# Fitting a minibinder to a NUDIX domain protein

The target was a NUDIX domain-containing protein from Pseudomonadota, and the binder was a helical miniprotein of 91 residues.

Target sequence: MKYCPKCKAPITEQPIEGLKRQACSNHLCDFVFWNNPLPVVAVLIEYQEHILLARNQQWPAAMFSLITGFIECREDPLTAAVRETQEELGLKLELPSLIGIYNWPQMNQLIIAYSGKAEGELYLSAEIAEVKLIEPAKLRSWDFGVGPAVRDYLKASQATS

Starting binder: QGMTKYDFLMAMSFFYENLNRLMESEEAKKLSEEEKKAIEELKEMAEEFINNIQKMSLKEAKEKYKKIEEIMDKHPKLKKLKEYSQFEKDQ

Modelled complex:
Amino acid sequence: MKYCPKCKAPITEQPIEGLKRQACSNHLCDFVFWNNPLPVVAVLIEYQEHILLARNQQWPAAMFSLITGFIECREDPLTAAVRETQEELGLKLELPSLIGIYNWPQMNQLIIAYSGKAEGELYLSAEIAEVKLIEPAKLRSWDFGVGPAVRDYLKASQATS
Amino acid sequence: QGMTKYDFLMAMSFFYENLNRLMESEEAKKLSEEEKKAIEELKEMAEEFINNIQKMSLKEAKEKYKKIEEIMDKHPKLKKLKEYSQFEKDQ
């Protein structure tokens, strides 16, 4: 960031609250680029006794993941999980349960992950290329992005069976 | 119309996990010295990509991703590094 979005003065690196941060050089302007993580929801969807994974348009063939989306202004994370499931898949997410909250520093995202049963008939948004229904015993976790949420979901499922 | 930086990071992160799994597997014993050198180069490139993606332009990300594919394509045994292991495949 080169110029302040509030007053157009140059941005400089300054000591603020124990860190060097990008902030407006105009001493009459209080703009600081905090670079807070962006909040997103991720939804691990149980559909027809399977786990539903999705591949977005433009993703490599066979690359699948959870449904994700940004939380909107004035929107609760649980509401966002329900909304994203409906918008992307046409499904009603029932009784969502929090899996956990995960940092993805490489994308500067804070991931709030839910699981839940989805009901209804699939209707894919233009953003979704395909879905795959996975037997729970065949689901595998991974170590980045939403992967840790999949791992925690699998651990919890084994503990209750 | 193309992959975003998010999409490149996803694909590269799976690729990096596959590199690490390969080097920890019994198959690593069957790799030539040329293949081992290629894997070490790919590992460094993937780490740099993953850790710096936020600072890259989309054009930069595309170019670096393509270079990794070129190195992989020179070594047929490495094509499995492009697999995505979110679930067990049916036999």
């Amino acid at each position: 960031m080169k110029y302040c979005p509030k007053c157009k003065a140059p941005i400089t690196e300054q000591p603020i609250e124990g860190l060097k941060r990008q902030a407006c050089s105009n001493h009459l302007c209080d703009f600081v680029f905090w670079n807070n993580p962006l909040p997103v929801v991720a939804v691990l969807i149980e559909y027809q006794e399977h786990i539903l994974l999705a591949r977005n348009q433009q993703w490599p063939a066979a690359m699948f993941s959870l449904i994700t989306g940004f939380i909107e202004c004035r929107e609760d994370p649980l509401t966002a999980a329900v909304r994203e499931t409906q918008e992307e898949l046409g499904l009603k997410l029932e009784l969502p349960s929090l899996i956990g909250i995960y940092n993805w520093p490489q994308m500067n995202q804070l991931i709030i992950a839910y699981s839940g049963k989805a009901e209804g008939e699939l209707y894919l948004s233009a953003e979704i290329a395909e879905v795959k229904l996975i037997e729970p015993a065949k689901l595998r976790s991974w170590d980045f992005g939403v992967g840790p949420a999949v791992r925690d979901y699998l651990k919890a499922s084994q503990a209750t069976s | 119309q193309g992959m975003t930086k998010y999409d490149f990071l996803m694909a590269m992160s799976f690729f990096y996990e596959n590199l690490n799994r390969l080097m920890e597997s019994e198959e690593a014993k069957k790799l030539s010295e040329e293949e081992k050198k290629a894997i070490e180069e790919l590992k460094e490139m993937a780490e740099e990509f993953i850790n710096n993606i936020q600072k890259m332009s989309l054009k930069e990300a595309k170019e670096k991703y393509k270079k990794i594919e070129e190195i992989m394509d020179k070594h047929p045994k490495l094509k499995k590094l492009k697999e995505y292991s979110q679930f067990e495949k049916d036999q």

The site on the target combined a largely hydrophobic surface, formed by Trp59, Pro60, Met63, Trp104, Met107, Trp142 and Phe144, with a loop carrying the positively charged Lys138 and Arg140. The binder's first helix lay across the hydrophobic surface, its third helix met target Gln106, and its C-terminal tail ran alongside the charged loop.

All structures and binding effects described here were predicted by computation, and none was measured in the laboratory. Each candidate was made from the best design so far, called the baseline, and compared with it.

## The first helix and the binder's outlying loops

The first candidate carried M56L, at a binder loop position where methionine had no lasting contact with the target. Introducing M56L kept the predicted affinity about level, and the baseline stood. Leucine made no steady contact either, so this exchange of similar hydrophobic side chains probably lay too far away to matter.

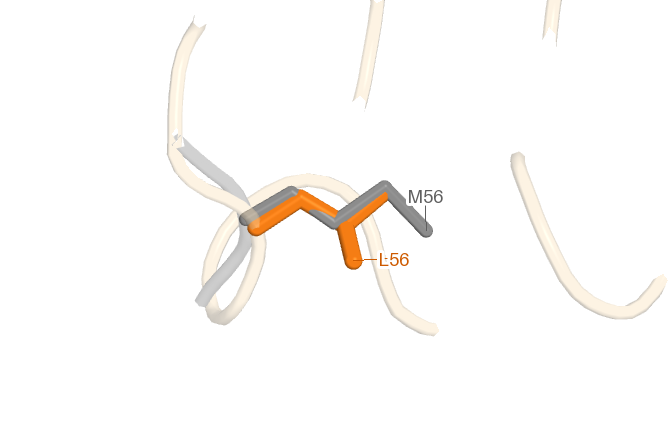
M56L, with no target residue near enough to draw; close-ups show the old side chain in gray, the new one in orange and target residues in blue. Throughout, dashed lines are the polar contacts of just the one model drawn; some don't hold up in repeat predictions, and the text doesn't count them.

The next candidate paired Y6T with S13I in the first helix. Tyr6 had rested against target Trp104 and Met107, and Ser13 against target Phe144. For this pair, the computed verdict was unfavorable, and it was dropped. Both new residues kept those partners, but binder Phe14 and Glu17 lost touch with target Phe144. The bulkier, branched isoleucine may have crowded its neighbors off that ring, although the two changes were not separated.

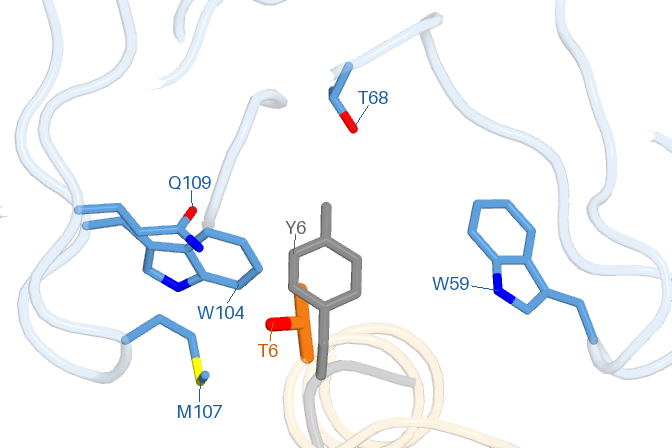
Y6T, with target Trp59, Trp104 and Met107.

Another candidate combined Y6H, at the same Tyr6, with E88K in the tail. Glu88 had formed a salt bridge with target Arg140 and a backbone hydrogen bond with target Lys138. With both in place, the binder was predicted to bind much as before, so neither was kept. Histidine retained tyrosine's partners, while lysine lost the salt bridge but preserved the backbone bond. Backbone pairing does not require a particular side-chain charge, which may explain why the reversal was tolerated.

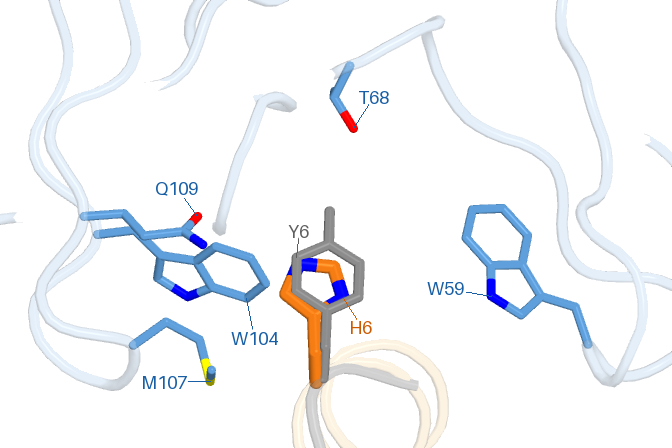
Y6H, with target Trp59, Trp104 and Met107.

G2Q added a side chain near the binder's N-terminus, where glycine had only grazed target Gln58. The modelled effect on binding was neutral, and glycine stayed. Glutamine reached that residue no better, suggesting that this position offered little to grip.

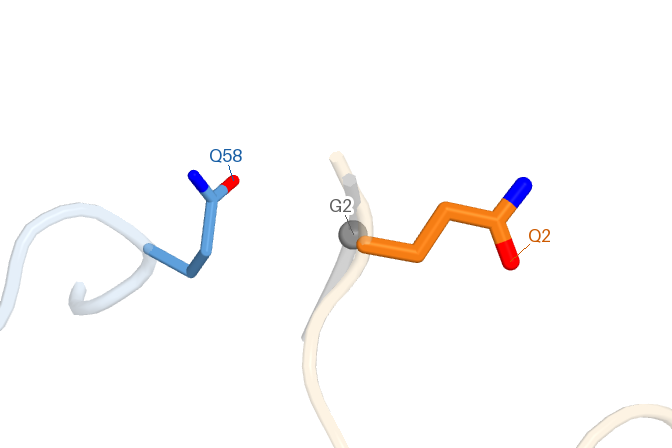
G2Q, with target Gln58.

## The target's Trp142 and Gln106 patches

E17T and Q86M were tried together. Binder Glu17 had lain against target Trp142 and Phe144 and hydrogen-bonded to the backbone of Asp143, despite that residue's like charge. Binder Gln86 had touched target Phe64 and Trp142 and bonded to the backbones of Phe64 and Arg140. Introducing the pair lowered the predicted affinity, and it was discarded.

Threonine barely reached the aromatic rings and lost the Asp143 bond. Methionine added contacts with target Leu53 and Ser65 but gave up the Phe64 bond. The extra packing apparently could not repay these losses, though the share of each change was unknown.

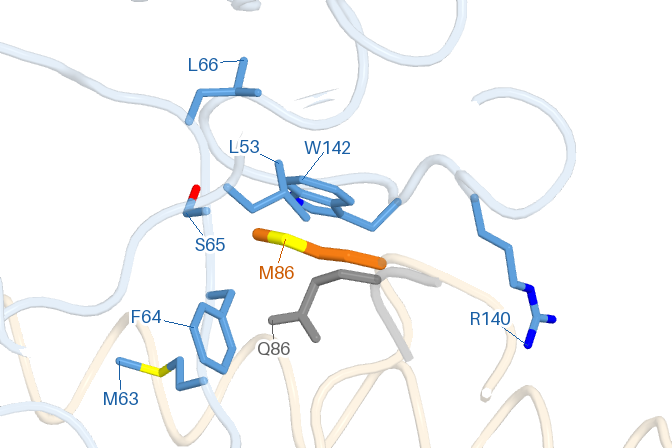
Q86M, with target Leu53, Phe64, Ser65, Arg140 and Trp142.

In the third helix, I53E replaced an isoleucine that had sat against target Gln106. Here the predicted verdict was unfavorable, and isoleucine remained. Glutamate only brushed target Gln106 and Met107, and neighboring binder Gln54 lost its hold on Met107. A charged group, which prefers water, was probably a poor substitute for nonpolar packing at this spot.

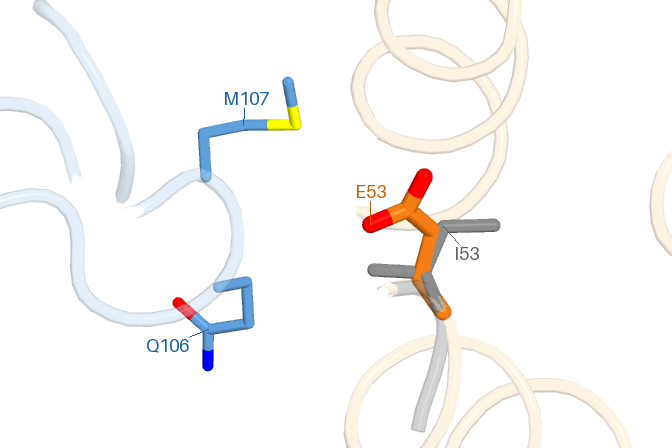
I53E, with target Gln106 and Met107.

Q86G removed the binder side chain that had reached target Phe64 and Trp142. With glycine there, the binder was expected to hold the target about as tightly as before, and the baseline was unchanged. The side-chain contacts vanished, but the backbone bond to target Arg140 survived. Glutamine's side chain thus seemed dispensable. That cast some suspicion on E17T in the earlier pair, although methionine could have brought a cost of its own.

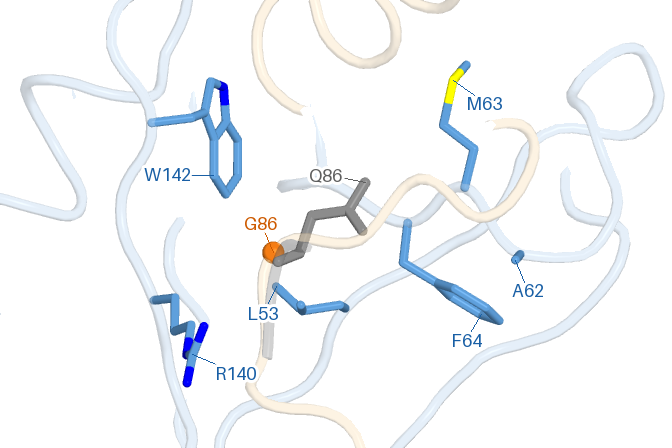
Q86G, with target Met63, Phe64, Arg140 and Trp142.

## The base of the tail and the third helix

S85N altered a binder tail residue that had scarcely touched target Arg140. The computed effect on binding was favorable, and this candidate became the baseline. Asparagine was just as marginal a contact. Elsewhere, binder Asp7 gained a hydrogen bond to target Gln58, while binder Gln54 lost its bond to the backbone of target Met107. These shifts did not clearly explain the gain.

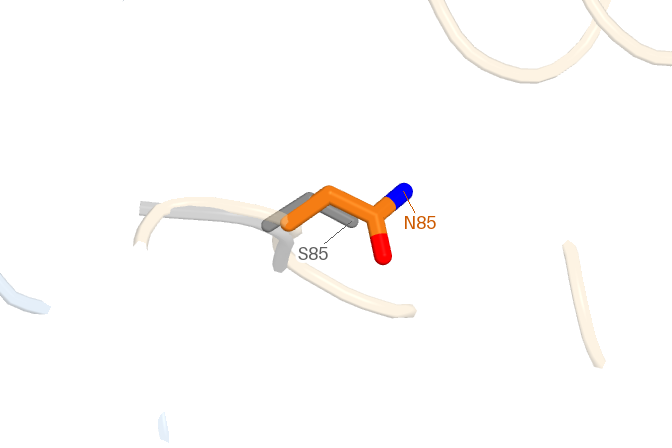
S85N, with no target residue near enough to draw.

The following candidate joined Q54L with Y84M. Binder Gln54 had leaned on target Gln106 and Met107 and bonded to the Gln106 backbone, while binder Tyr84 had covered target Pro60, Ala62 and Met63. Introducing these changes raised the predicted affinity, and both entered the baseline.

Leucine traded the hydrogen bond for packing that extended to target Asn108. Methionine barely met target Ala62, but binder Ala11 and Phe14 now reached target Pro60, and binder Tyr6 reached target Trp59. Removing the tyrosine ring may have let the first helix settle against that loop.

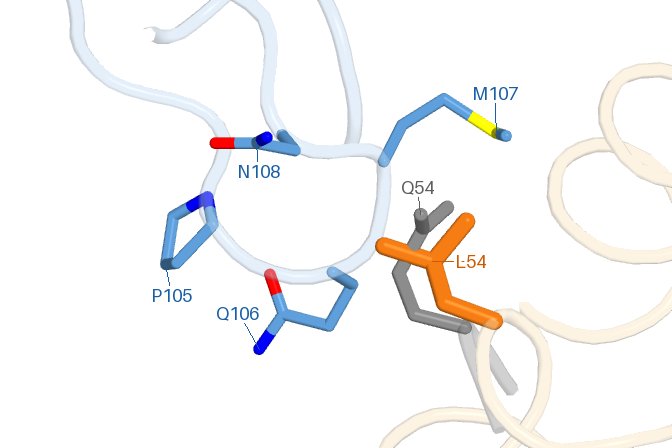
Q54L, with target Pro105, Gln106, Met107 and Asn108.

L54Q then reverted the leucine that lay along target Gln106, Met107 and Asn108. For this reversal, the modelled verdict was neutral, so leucine stayed. Glutamine gave up Asn108 but bonded to the backbones of the other two residues. Polar and nonpolar solutions appeared interchangeable here, which pointed to Y84M as the likelier source of the preceding gain.

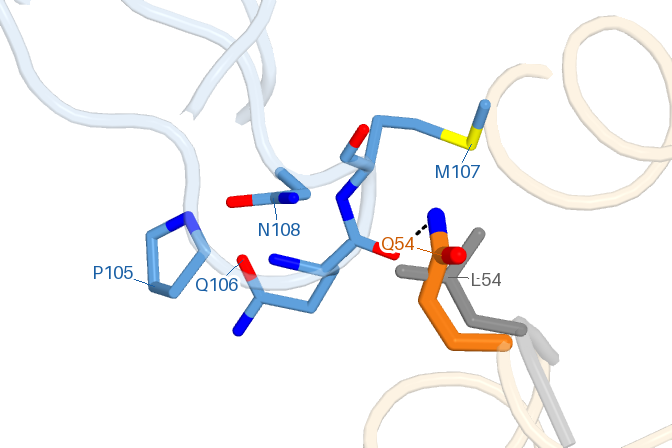
L54Q, with target Pro105, Gln106, Met107 and Asn108.

L54Y changed that same leucine and came with Q86I. In this baseline, binder Gln86 bonded to target Phe64 and Arg140 and touched Trp142 and Phe144. With these two changes, the binder was predicted to bind more loosely, and neither was retained.

Tyrosine only skimmed target Pro105 and Gln106, while isoleucine lost the hydrogen bonds and most of the packing. Binder Glu17 also lost a salt bridge it had by then formed with target Arg140. The ring may have been too large, or the branched isoleucine may have disturbed the tail's backbone in a way glycine had not.

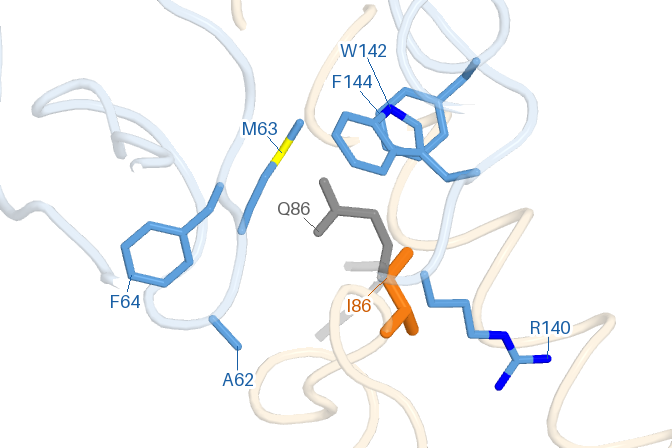
Q86I, with target Phe64, Arg140, Trp142 and Phe144.

## Along the target's Pro60 loop

E83K reversed the charge of a residue in the binder's fifth helix that had hardly met target Ala62. Its predicted effect on binding was neutral, and it was not adopted. Lysine was equally distant, and with no charged target partner in contact, the sign of the charge probably mattered little.

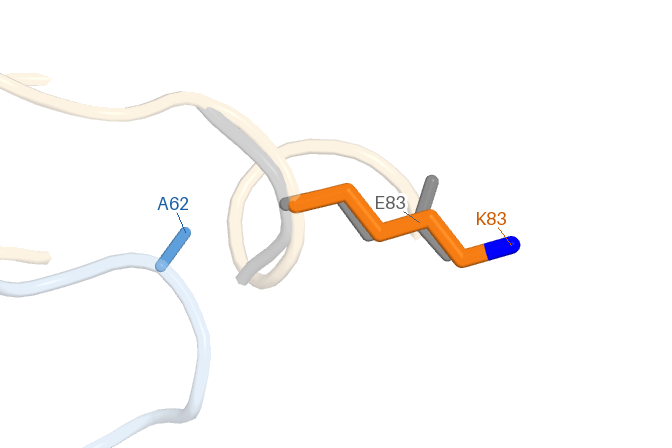
E83K, with target Ala62.

F15Y was combined with Q86N. Binder Phe15 had rested on target Pro60, and Gln86 still had its contacts with target Phe64, Arg140, Trp142 and Phe144. Introducing the two raised the computed affinity, making this the new baseline.

Tyrosine kept the contact with Pro60, a natural partner for an aromatic ring. Asparagine preserved the hydrogen bonds to Phe64 and Arg140 and packed against target Met63 and Trp142. The shorter amide may have fitted more snugly, but neither change was tried alone, so the credit belonged to the pair.

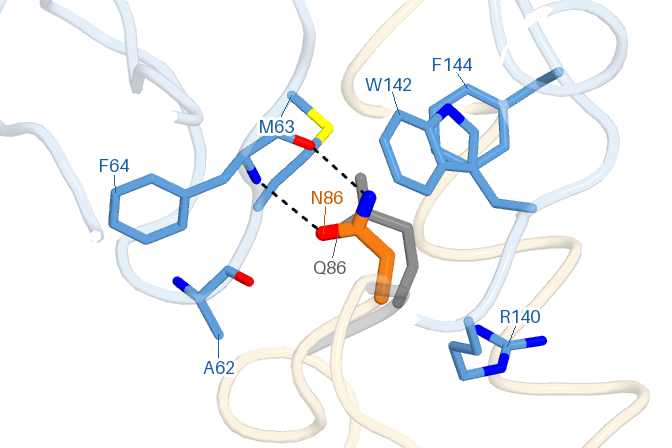
Q86N, with target Met63, Phe64, Arg140 and Trp142.

## Around the target's Trp104 and Ile134

Y6I replaced the binder tyrosine, which by now lay against target Trp59 and Trp104. Looking at Y6I, the predicted verdict was neutral, and tyrosine was kept. Isoleucine held Trp104 and exchanged Trp59 for Met107. Together with the histidine result, this suggested that the position needed some bulk against Trp104 but not specifically a tyrosine.

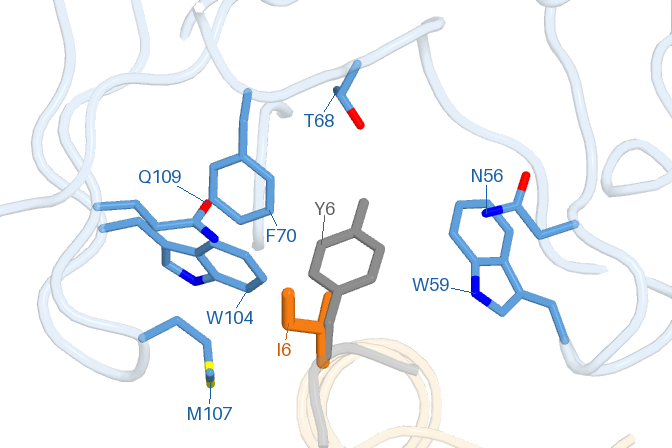
Y6I, with target Trp59, Trp104 and Met107.

L9I reshaped a binder side chain nestled against target Trp104, Gln106 and Met107. Once it was in place, the modelled binder held the target about as before, and the baseline stood. Isoleucine lost Gln106 but kept both hydrophobic partners, which were probably the more important ones.

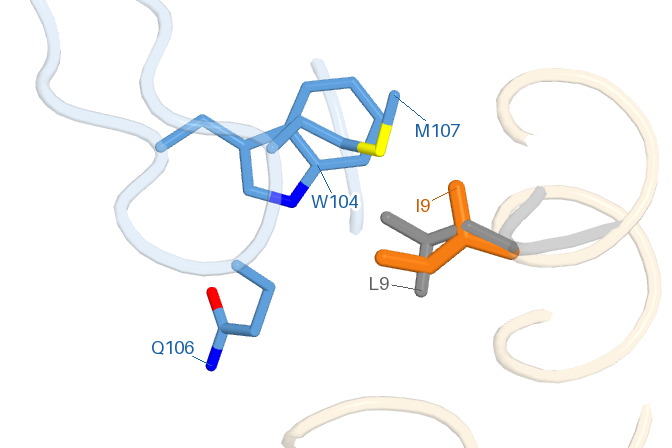
L9I, with target Trp104, Gln106 and Met107.

K5I and E88D were tested together. Binder Lys5 had only brushed target Met107, and binder Glu88 now leaned on target Ile134. The computed effect of the pair was neutral, and it was not carried forward. Isoleucine made firmer contact with Met107, while aspartate kept Ile134. Extra packing at the rim seemed to add little, unless the shorter acid offset it.

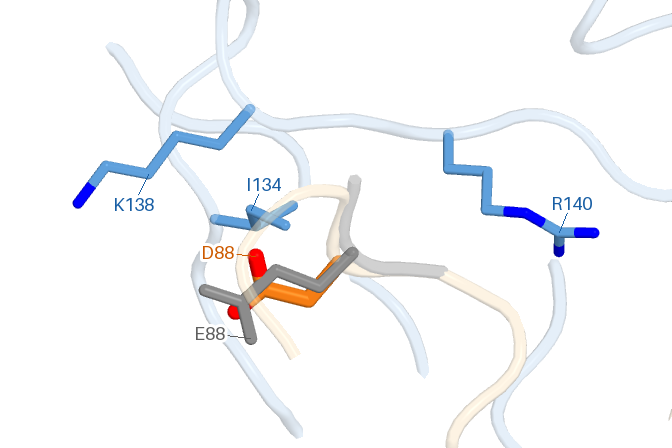
E88D, with target Ile134, Lys138 and Arg140.

## The whole interface

The best design carried F15Y, Q54L, Y84M, S85N and Q86N. It was predicted to bind far better than the starting binder, and its interface was modelled with confidence.

Final binder: QGMTKYDFLMAMSFYYENLNRLMESEEAKKLSEEEKKAIEELKEMAEEFINNILKMSLKEAKEKYKKIEEIMDKHPKLKKLKEMNNFEKDQ

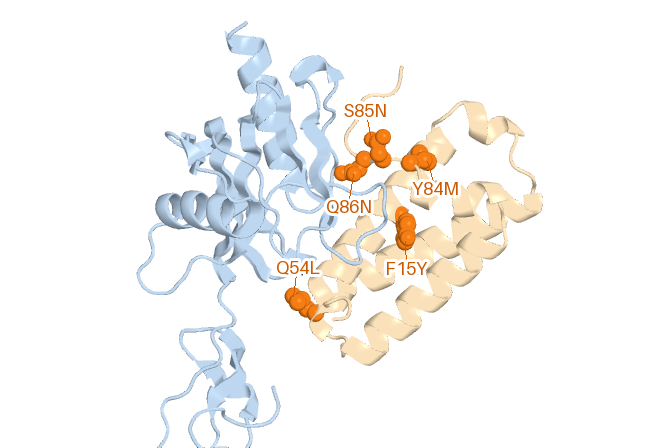
The final complex, with the target in pale blue, the binder in pale orange and side chains that differ from the start as orange spheres.

The predictions favored a hydrophobic face on the first helix, with binder positions 6, 9, 10 and 14 covering the target's Trp59, Met63, Trp104, Met107 and Phe144, and an aromatic ring at 15 against Pro60. Isoleucine served at either 6 or 9. Binder Glu17 bridged to target Arg140 and bonded to the Asp143 backbone. Binder Met10, Phe14 and Phe87, the last against target Leu53, Phe64 and Ile134, were never varied, so their importance was inferred from contacts alone.

In the third helix, the predictions favored isoleucine over glutamate at 53 and accepted leucine or glutamine at 54. In the tail, they favored methionine at 84, asparagine at 85 and, alongside Tyr15, asparagine at 86, with the backbone bonding to target Lys138 and Arg140. Charge at binder positions 83 and 88 seemed to matter little.

The clearest thing to avoid was an acid at binder position 53. Threonine at 6 or 17, isoleucine at 13, tyrosine at 54, and methionine or isoleucine at 86 also deserved caution, although each was predicted to weaken binding only as part of a pair.